Editing a nanobody against a UPF0225 protein

The target is the UPF0225 protein SAMN02800691_2020 from Pseudomonadota, or possibly one domain of it. The site spans several strands and the neighbouring helices and loops, and mixes hydrophobic side chains with polar and charged groups.

Target sequence: MAGITAHPCACGSGATYTACCGRWHAGTPAPSAEALMRSRYSAYVLGLEDYLLATWHPSTRPASLGLATQSPKPTWLGLSVKSHENPTVDTAIVEFVARLRMGGGSAERMHEVSRFVREDGRWYYVDGDVS

Starting nanobody (VHH) sequence: EVQLVESGGGLVQAGGSLRLSCAASGSIKGAYLAGWYRQAPGKQRVVVASIKKDGRIDYSNSVKGRFTISRDNAKNTVYLQMNSLKPEDTAVYYCWLLYGMLLFYWGQGTQVTVSS

Predicted complex (target, then binder):
């Protein structure tokens, strides 16, 4: 999408979409769990359901997300990555806050500590603790 | 995957009450946000009420004092008690759940019609 490629990436990294999450959306494996998490946030903003499902670990992957038919669509207000650690080379924990608004209501703040695993050179989202 | 089924809608006279139920096919204990939205004829879907995992509740101004949202994690059900109903409350009401990593589920909706 030409309009979104010149804009700052929705993930809040400070880079343009093309130089950030767009690389991972185009097919290059995300280089870290944090990069994957940022790319999944941007995928929700852009409605990239196949990307979200493909990067979800099979053990926890939902059958579908229904993003194309979602109503009301959320207004994504931002992402803040709070911490990122790797207990092992193939596992990671990413703490983030996402903000969104559904319809005309107040902004909602979702805090999550997410778990990621790397299998066959690719990072996958597994699950997380939301508060 | 969680499926949501709304029930409890119907025709009611102004001033009456209805209780909507949203039965989930899976656990709602982990859902960060449970909510109700409505869509009146010719209008956009708008928030009615939401309840967070920690029990915090938010209502739209148009329903404050008349509607009560609750969640029963043991029964995997979200409720909307609607009192003092008005014709402007006529809408399709939708249940909605948000889980971690922005996972959304929503139902097919239940019709509420309030006649004068």
């Amino acid at each position: 999408m030409a309009g979104i490629t010149a804009h700052p990436c929705a993930c809040g990294s400070g880079a343009t979409y093309t130089a950030c999450c767009g690389r991972w959306h185009a097919g290059t494996p995300a280089p870290s769990a944090e990069a994957l998490m940022r790319s999944r946030y941007s995928a929700y903003v852009l409605g990239l359901e196949d990307y979200l499902l493909a990067t979800w670990h099979p053990s926890t992957r939902p059958a579908s997300l229904g993003l194309a038919t979602q109503s009301p669509k959320p207004t994504w207000l931002g992402l803040s990555v709070k911490s990122h650690e790797n207990p092992t080379v193939d596992t990671a924990i990413v703490e983030f806050v996402a903000r969104l608004r559904m319809g005309g209501g107040s902004a909602e703040r979702m805090h999550e500590v997410s778990r990621f695993v790397r299998e066959d050179g690719r990072w996958y989202y597994v699950d997380g603790d939301v508060s | 995957e969680v499926q949501l089924v709304e029930s409890g809608g119907g025709l009611v006279q102004a001033g009456g009450s209805l209780r909507l139920s949203c039965a989930a096919s899976g656990s709602i204990k982990g859902a960060y946000l449970a909510g109700w939205y409505r869509q009146a004829p010719g209008k956009q879907r708008v928030v009615v009420a939401s309840i967070k995992k920690d029990g915090r509740i938010d209502y739209s101004n148009s329903v404050k004092g008349r509607f009560t949202i609750s969640r029963d994690n043991a029964k995997n059900t979200v409720y909307l008690q609607m009192n003092s109903l008005k014709p402007e409350d006529t809408a399709v009401y939708y249940c909605w759940l948000l889980y971690g990593m922005l996972l959304f589920y929503w139902g097919q909706g239940t019709q509420v019609t309030v006649s004068s």

Every structure here is predicted, and each verdict on binding is computed from those structures rather than measured. Numbering is sequential along each chain, with no antibody scheme. Each mutant is made from, and compared with, the best binder so far, called the reference.

Does p.Phe104Leu leave the binder's predicted affinity intact?

Result: Yes, it is about the same. In CDR3, Phe104 rests against target Gln70, Pro74, Leu100 and Met102. The smaller leucine keeps Pro74 and Met102, and hydrogen bonds appear elsewhere, which may offset the lost packing. The starting design remains the reference.

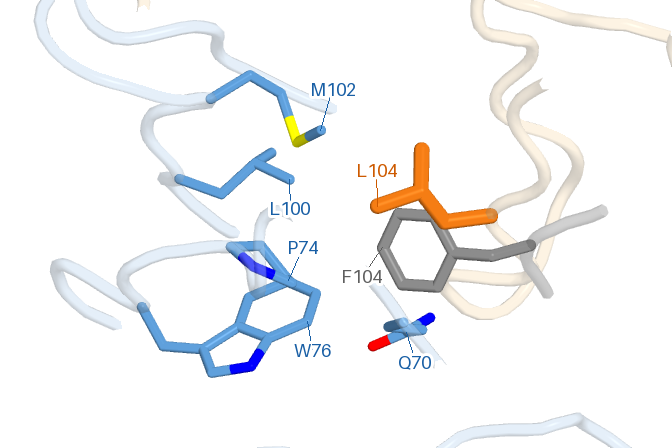
Close-up of p.Phe104Leu, with the old side chain gray, the new one orange, and target Gln70, Pro74, Trp76, Leu100 and Met102 blue. Here and below, any dashes link polar atoms that lie close in one sampled model; only those that persist from model to model count as bonds in the text.

How does p.Leu103Thr affect the modelled bound state?

Result: It is essentially unaltered. Leu103 in CDR3 lies against target Pro62, whereas threonine only grazes target Tyr44 and Trp56. The proline contact seems to contribute little, and the edit is not kept.

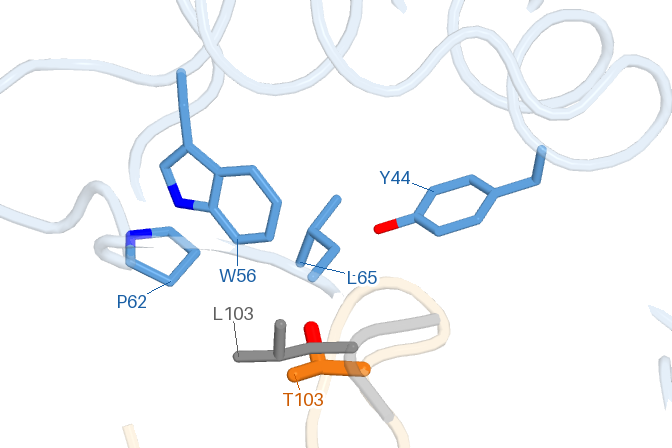
The p.Leu103Thr edit with target Tyr44, Trp56, Pro62 and Leu65.

Does p.Lys52Ile improve or worsen predicted binding?

Result: Neither; it looks neutral. Lys52 in CDR2 forms a salt bridge with target Glu108, which isoleucine hardly reaches. Salt bridges often gain little over leaving both charges in water, as may be the case here. The reference stands.

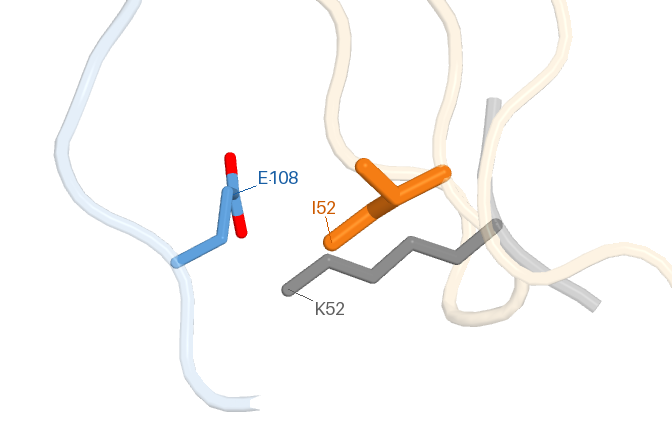
The p.Lys52Ile edit beside target Glu108.

Does the p.Lys53Asp mutant retain less predicted affinity than the reference?

Result: No, it retains about the same. Lysine and aspartate alike only brush target Val130 from this CDR2 position, so reversing the charge probably has little to disturb. Lysine stays.

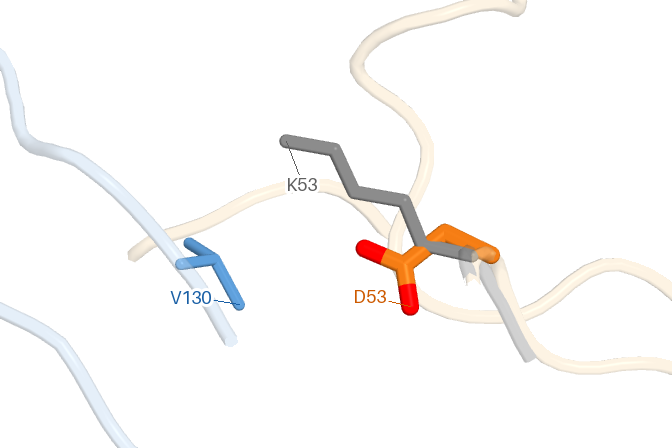
The p.Lys53Asp edit beside target Val130.

Is predicted binding lost with p.Tyr32Phe?

Result: No, it improves, and this mutant becomes the reference. Tyr32 in CDR1 hydrogen-bonds to the backbone of target Arg109 and lies against Arg109, Met110, Val130 and Ser131. Phenylalanine gives up the bond but stays on the last three, while binder Lys53 gains a hydrogen bond to the backbone of target Val130. This partly hydrophobic patch may prefer a ring with no hydroxyl to satisfy.

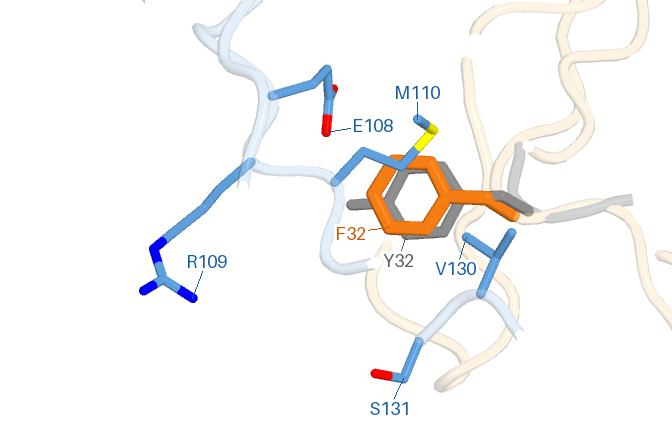
The p.Tyr32Phe edit with target Arg109, Met110, Val130 and Ser131.

Does p.Lys52Leu leave the computed affinity intact?

Result: Yes, it hardly changes. Leucine trades the salt bridge to target Glu108 for a glancing contact, as isoleucine does, again suggesting that the charge pair is dispensable. The edit is not carried forward.

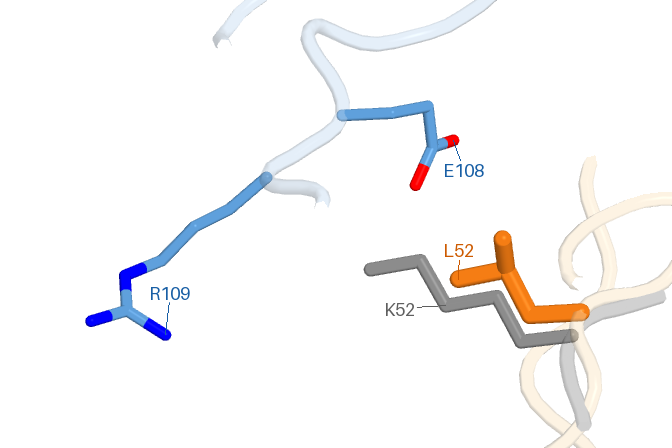
The p.Lys52Leu edit with target Glu108 and Arg109.

How would you characterise the impact of p.Met101Gly on the modelled bound state?

Result: It is greatly stabilised, and the edit joins Phe32 in the reference. Met101 in CDR3 presses against target Met37, Arg40, Phe96 and Tyr125, while its backbone hydrogen-bonds to target Tyr44 and Glu112. Glycine sheds the packing, keeps those bonds and adds one to target Tyr125. Removing the side chain plausibly lets the backbone settle closer to these polar groups.

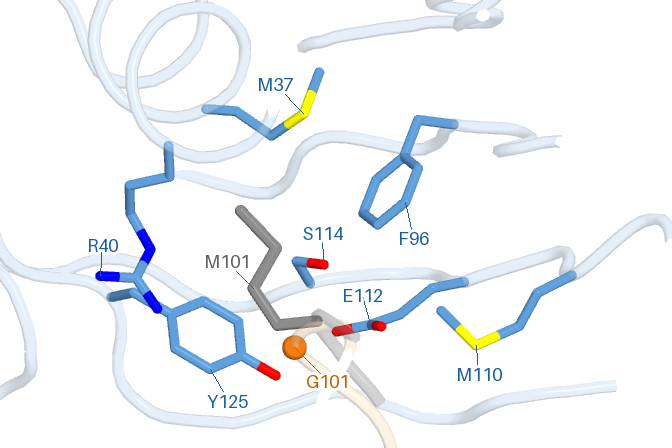
The p.Met101Gly edit with target Met37, Arg40, Phe96, Glu112 and Tyr125.

Can you tell me whether p.Leu103Val improves or worsens predicted binding?

Result: Neither; it appears neutral. Leu103 now meets target Trp56 and Pro62, and valine meets Trp56 and Leu65. One hydrophobic contact apparently substitutes for another, and the reference is unchanged.

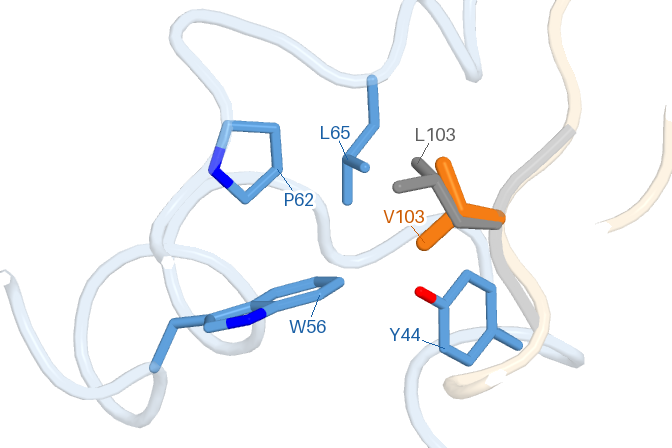
The p.Leu103Val edit with target Tyr44, Trp56, Pro62 and Leu65.

Is the p.Phe104Trp mutant expected to retain less affinity than the reference?

Result: Yes, it is predicted to retain less. In the reference, Phe104 sits among target Pro74, Trp76, Leu100 and Met102. Tryptophan reaches target Gln70 but loses Trp76, suggesting that the larger ring fits this hydrophobic cluster less well. Phenylalanine stays.

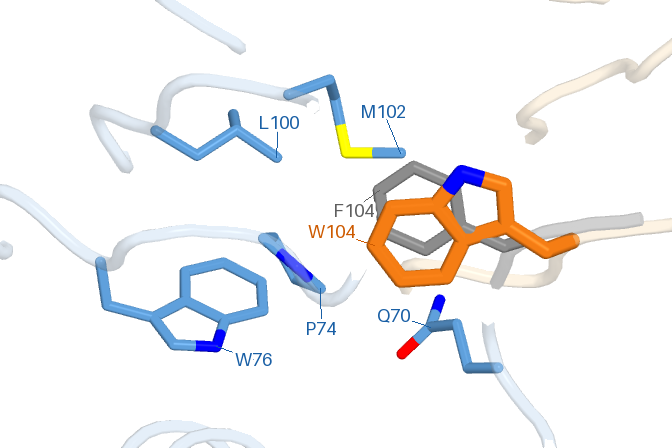
The p.Phe104Trp edit with target Gln70, Pro74, Trp76, Leu100 and Met102.

Is modelled binding lost with p.Gly101Lys?

Result: Yes, it declines sharply, and the edit is dropped. The Gly101 backbone hydrogen-bonds to target Tyr44, Glu112 and Tyr125. With lysine, the binder cannot be placed reliably, so there are no new contacts to interpret. A long, charged side chain may simply not fit, even with a glutamate nearby.

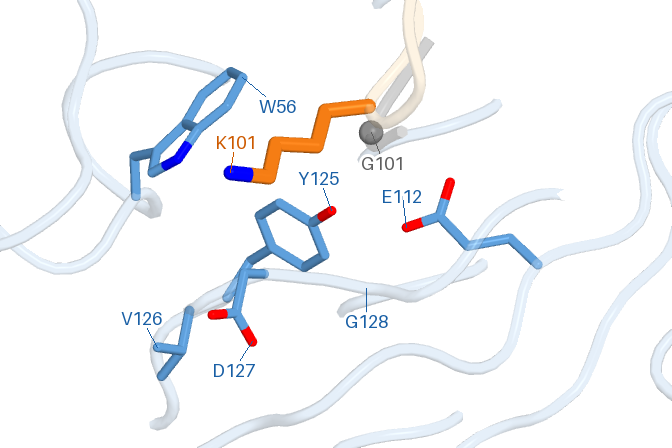
The p.Gly101Lys edit with target Trp56, Glu112, Tyr125 and Asp127.

Does p.Phe32Arg leave predicted affinity intact?

Result: No, it drops. In the reference, Phe32 covers target Arg109, Met110, Val130 and Ser131. Arginine keeps only Val130 and hydrogen-bonds to the backbone of target Gly128. That bond seems a poor exchange for the ring's broad packing, and Phe32 is retained.

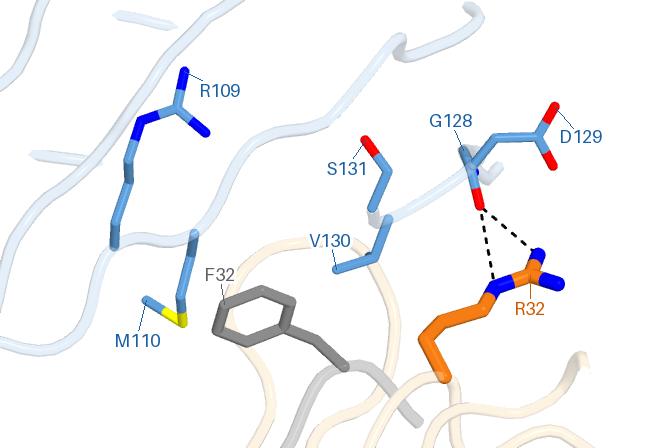
The p.Phe32Arg edit with target Arg109, Met110, Gly128, Val130 and Ser131.

What does p.Leu98Phe do to the modelled bound state?

Result: It destabilises it. Leu98 in CDR3 touches target Leu100 and Met110, but phenylalanine keeps only Met110. The binder shifts, and its Tyr37 and Arg45 lose their packing against target Pro72 and Ser71, respectively. The ring is probably too bulky for this spot, and leucine stays.

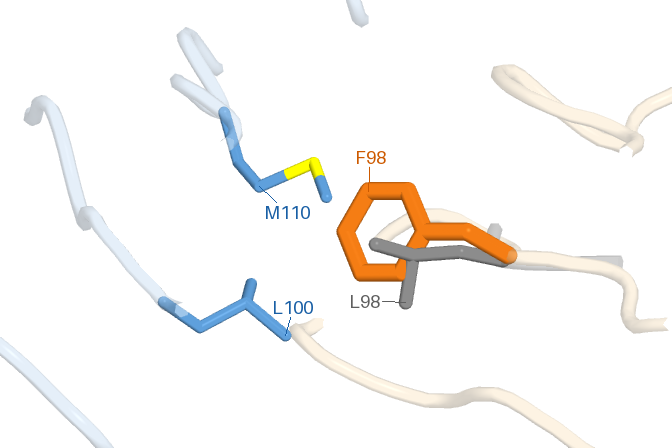
The p.Leu98Phe edit with target Leu100 and Met110.

Does p.Leu102Val improve or worsen computed binding?

Result: It worsens it. Leu102 in CDR3 nestles against target Tyr44, Trp76 and Met110. The shorter valine makes a backbone hydrogen bond to Tyr44 but misses Met110, and binder Leu98 and Phe104 lose hydrophobic contacts too. Leucine's reach appears to hold this cluster together, and the reference stands.

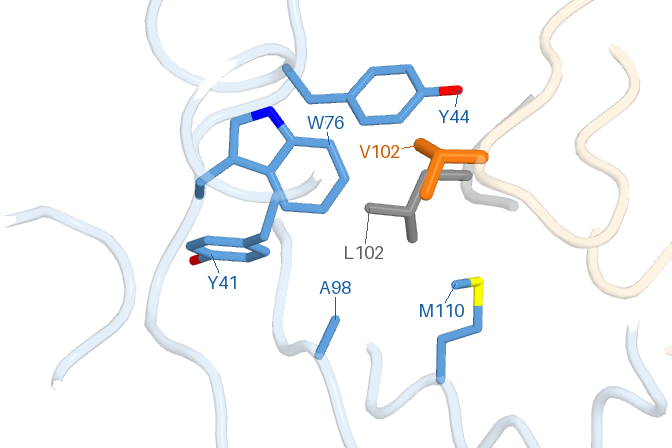
The p.Leu102Val edit with target Tyr41, Tyr44, Trp76, Ala98 and Met110.

Does the p.Phe32Val mutant retain less predicted affinity than the reference?

Result: Yes, it retains less and is set aside. Valine touches target Val130 but loses the ring's contacts with Arg109, Met110 and Ser131. Hydrophobicity alone seems insufficient without a broad, flat side chain to span the patch.

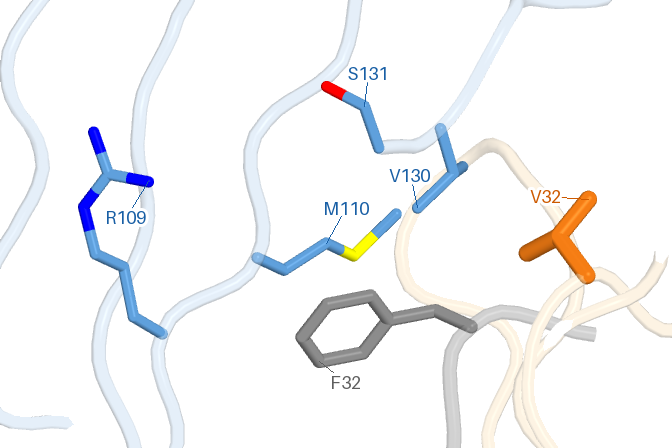
The p.Phe32Val edit with target Arg109, Met110, Val130 and Ser131.

Is predicted binding lost with p.Gly101Val?

Result: Yes, it falls steeply. Valine leans on target Glu112 and keeps the backbone hydrogen bond to it, but glycine's bonds to target Tyr44 and Tyr125 disappear. The branched side chain may hold the loop away or disfavour a backbone shape that glycine adopts easily. Glycine stays.

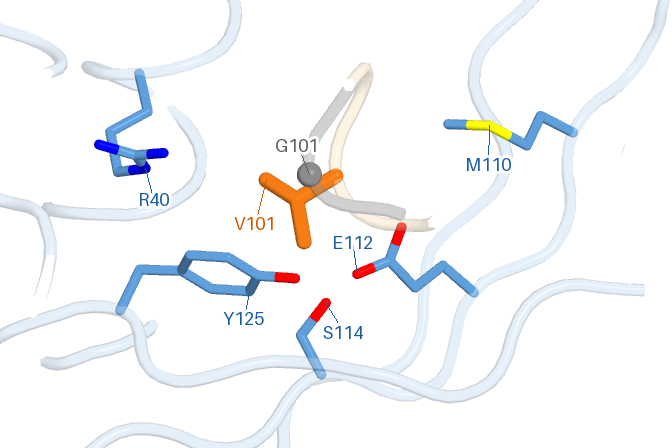
The p.Gly101Val edit with target Arg40, Met110, Glu112 and Tyr125.

Does p.Phe104Arg leave the modelled affinity intact?

Result: No, it drops, and the edit is not kept. Arginine retains target Pro74 and Trp76, reaches Tyr44 and hydrogen-bonds to Gln70, but loses phenylalanine's contacts with Leu100 and Met102. A charged group probably suits this hydrophobic cluster poorly.

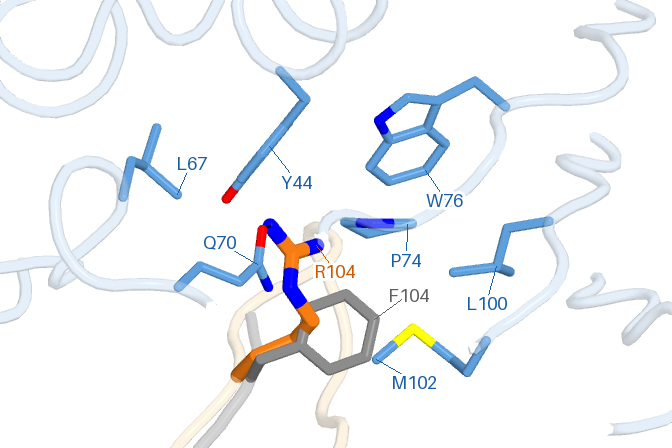
The p.Phe104Arg edit with target Tyr44, Gln70, Pro74, Trp76, Leu100 and Met102.

How would you characterise the impact of p.Gly100Ala on the predicted bound state?

Result: It is stabilised, and this mutant becomes the reference. Gly100 in CDR3 only skims target Glu112, Tyr125 and Val130, whereas alanine sits against target Gly128. Its methyl group may fill a small gap, and may also make the loop less flexible.

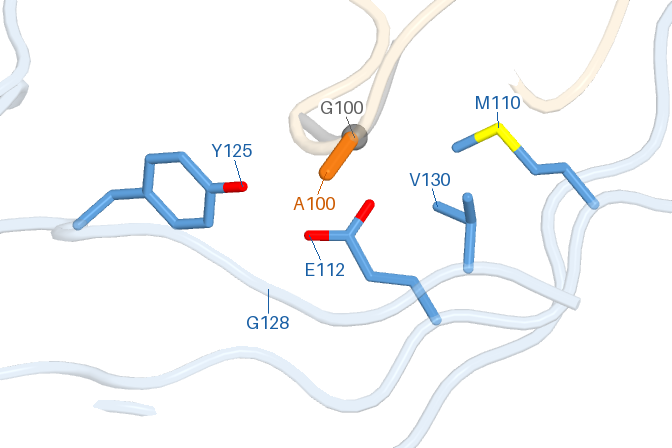
The p.Gly100Ala edit with target Glu112, Tyr125, Gly128 and Val130.

The best design overall is p.Tyr32Phe + p.Gly100Ala + p.Met101Gly. It is predicted to bind far better than the start, with a confidently modelled interface.

Final sequence: EVQLVESGGGLVQAGGSLRLSCAASGSIKGAFLAGWYRQAPGKQRVVVASIKKDGRIDYSNSVKGRFTISRDNAKNTVYLQMNSLKPEDTAVYYCWLLYAGLLFYWGQGTQVTVSS

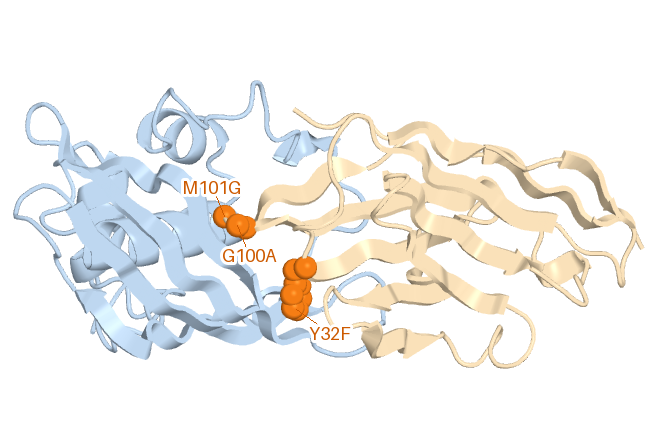
The whole final complex, with the target pale blue, the binder pale orange and the side chains that differ from the start as orange spheres.

What does this target want from a binder? The predictions favour a CDR3 that brings its backbone close to target Tyr44, Glu112 and Tyr125, with glycine at binder position 101 and a small alanine at 100. Methionine, valine and lysine at 101 all fare far worse. Alongside, they favour hydrophobic side chains of closely matched size: binder Leu98, Leu102 and Phe104 against the surface formed by target Tyr44, Pro74, Trp76, Leu100, Met102 and Met110. Leucine at binder position 104 is also tolerated, at least in the starting design. In CDR1, they prefer the plain aromatic ring of Phe32 across target Arg109, Met110, Val130 and Ser131.

On the binder, the predictions argue against phenylalanine at 98, valine at 32 or 102, tryptophan at 104, and arginine at 32 or 104, where a new hydrogen bond comes at the cost of hydrophobic packing. Binder positions 52, 53 and 103 tolerate the edits tried, with no predicted gain.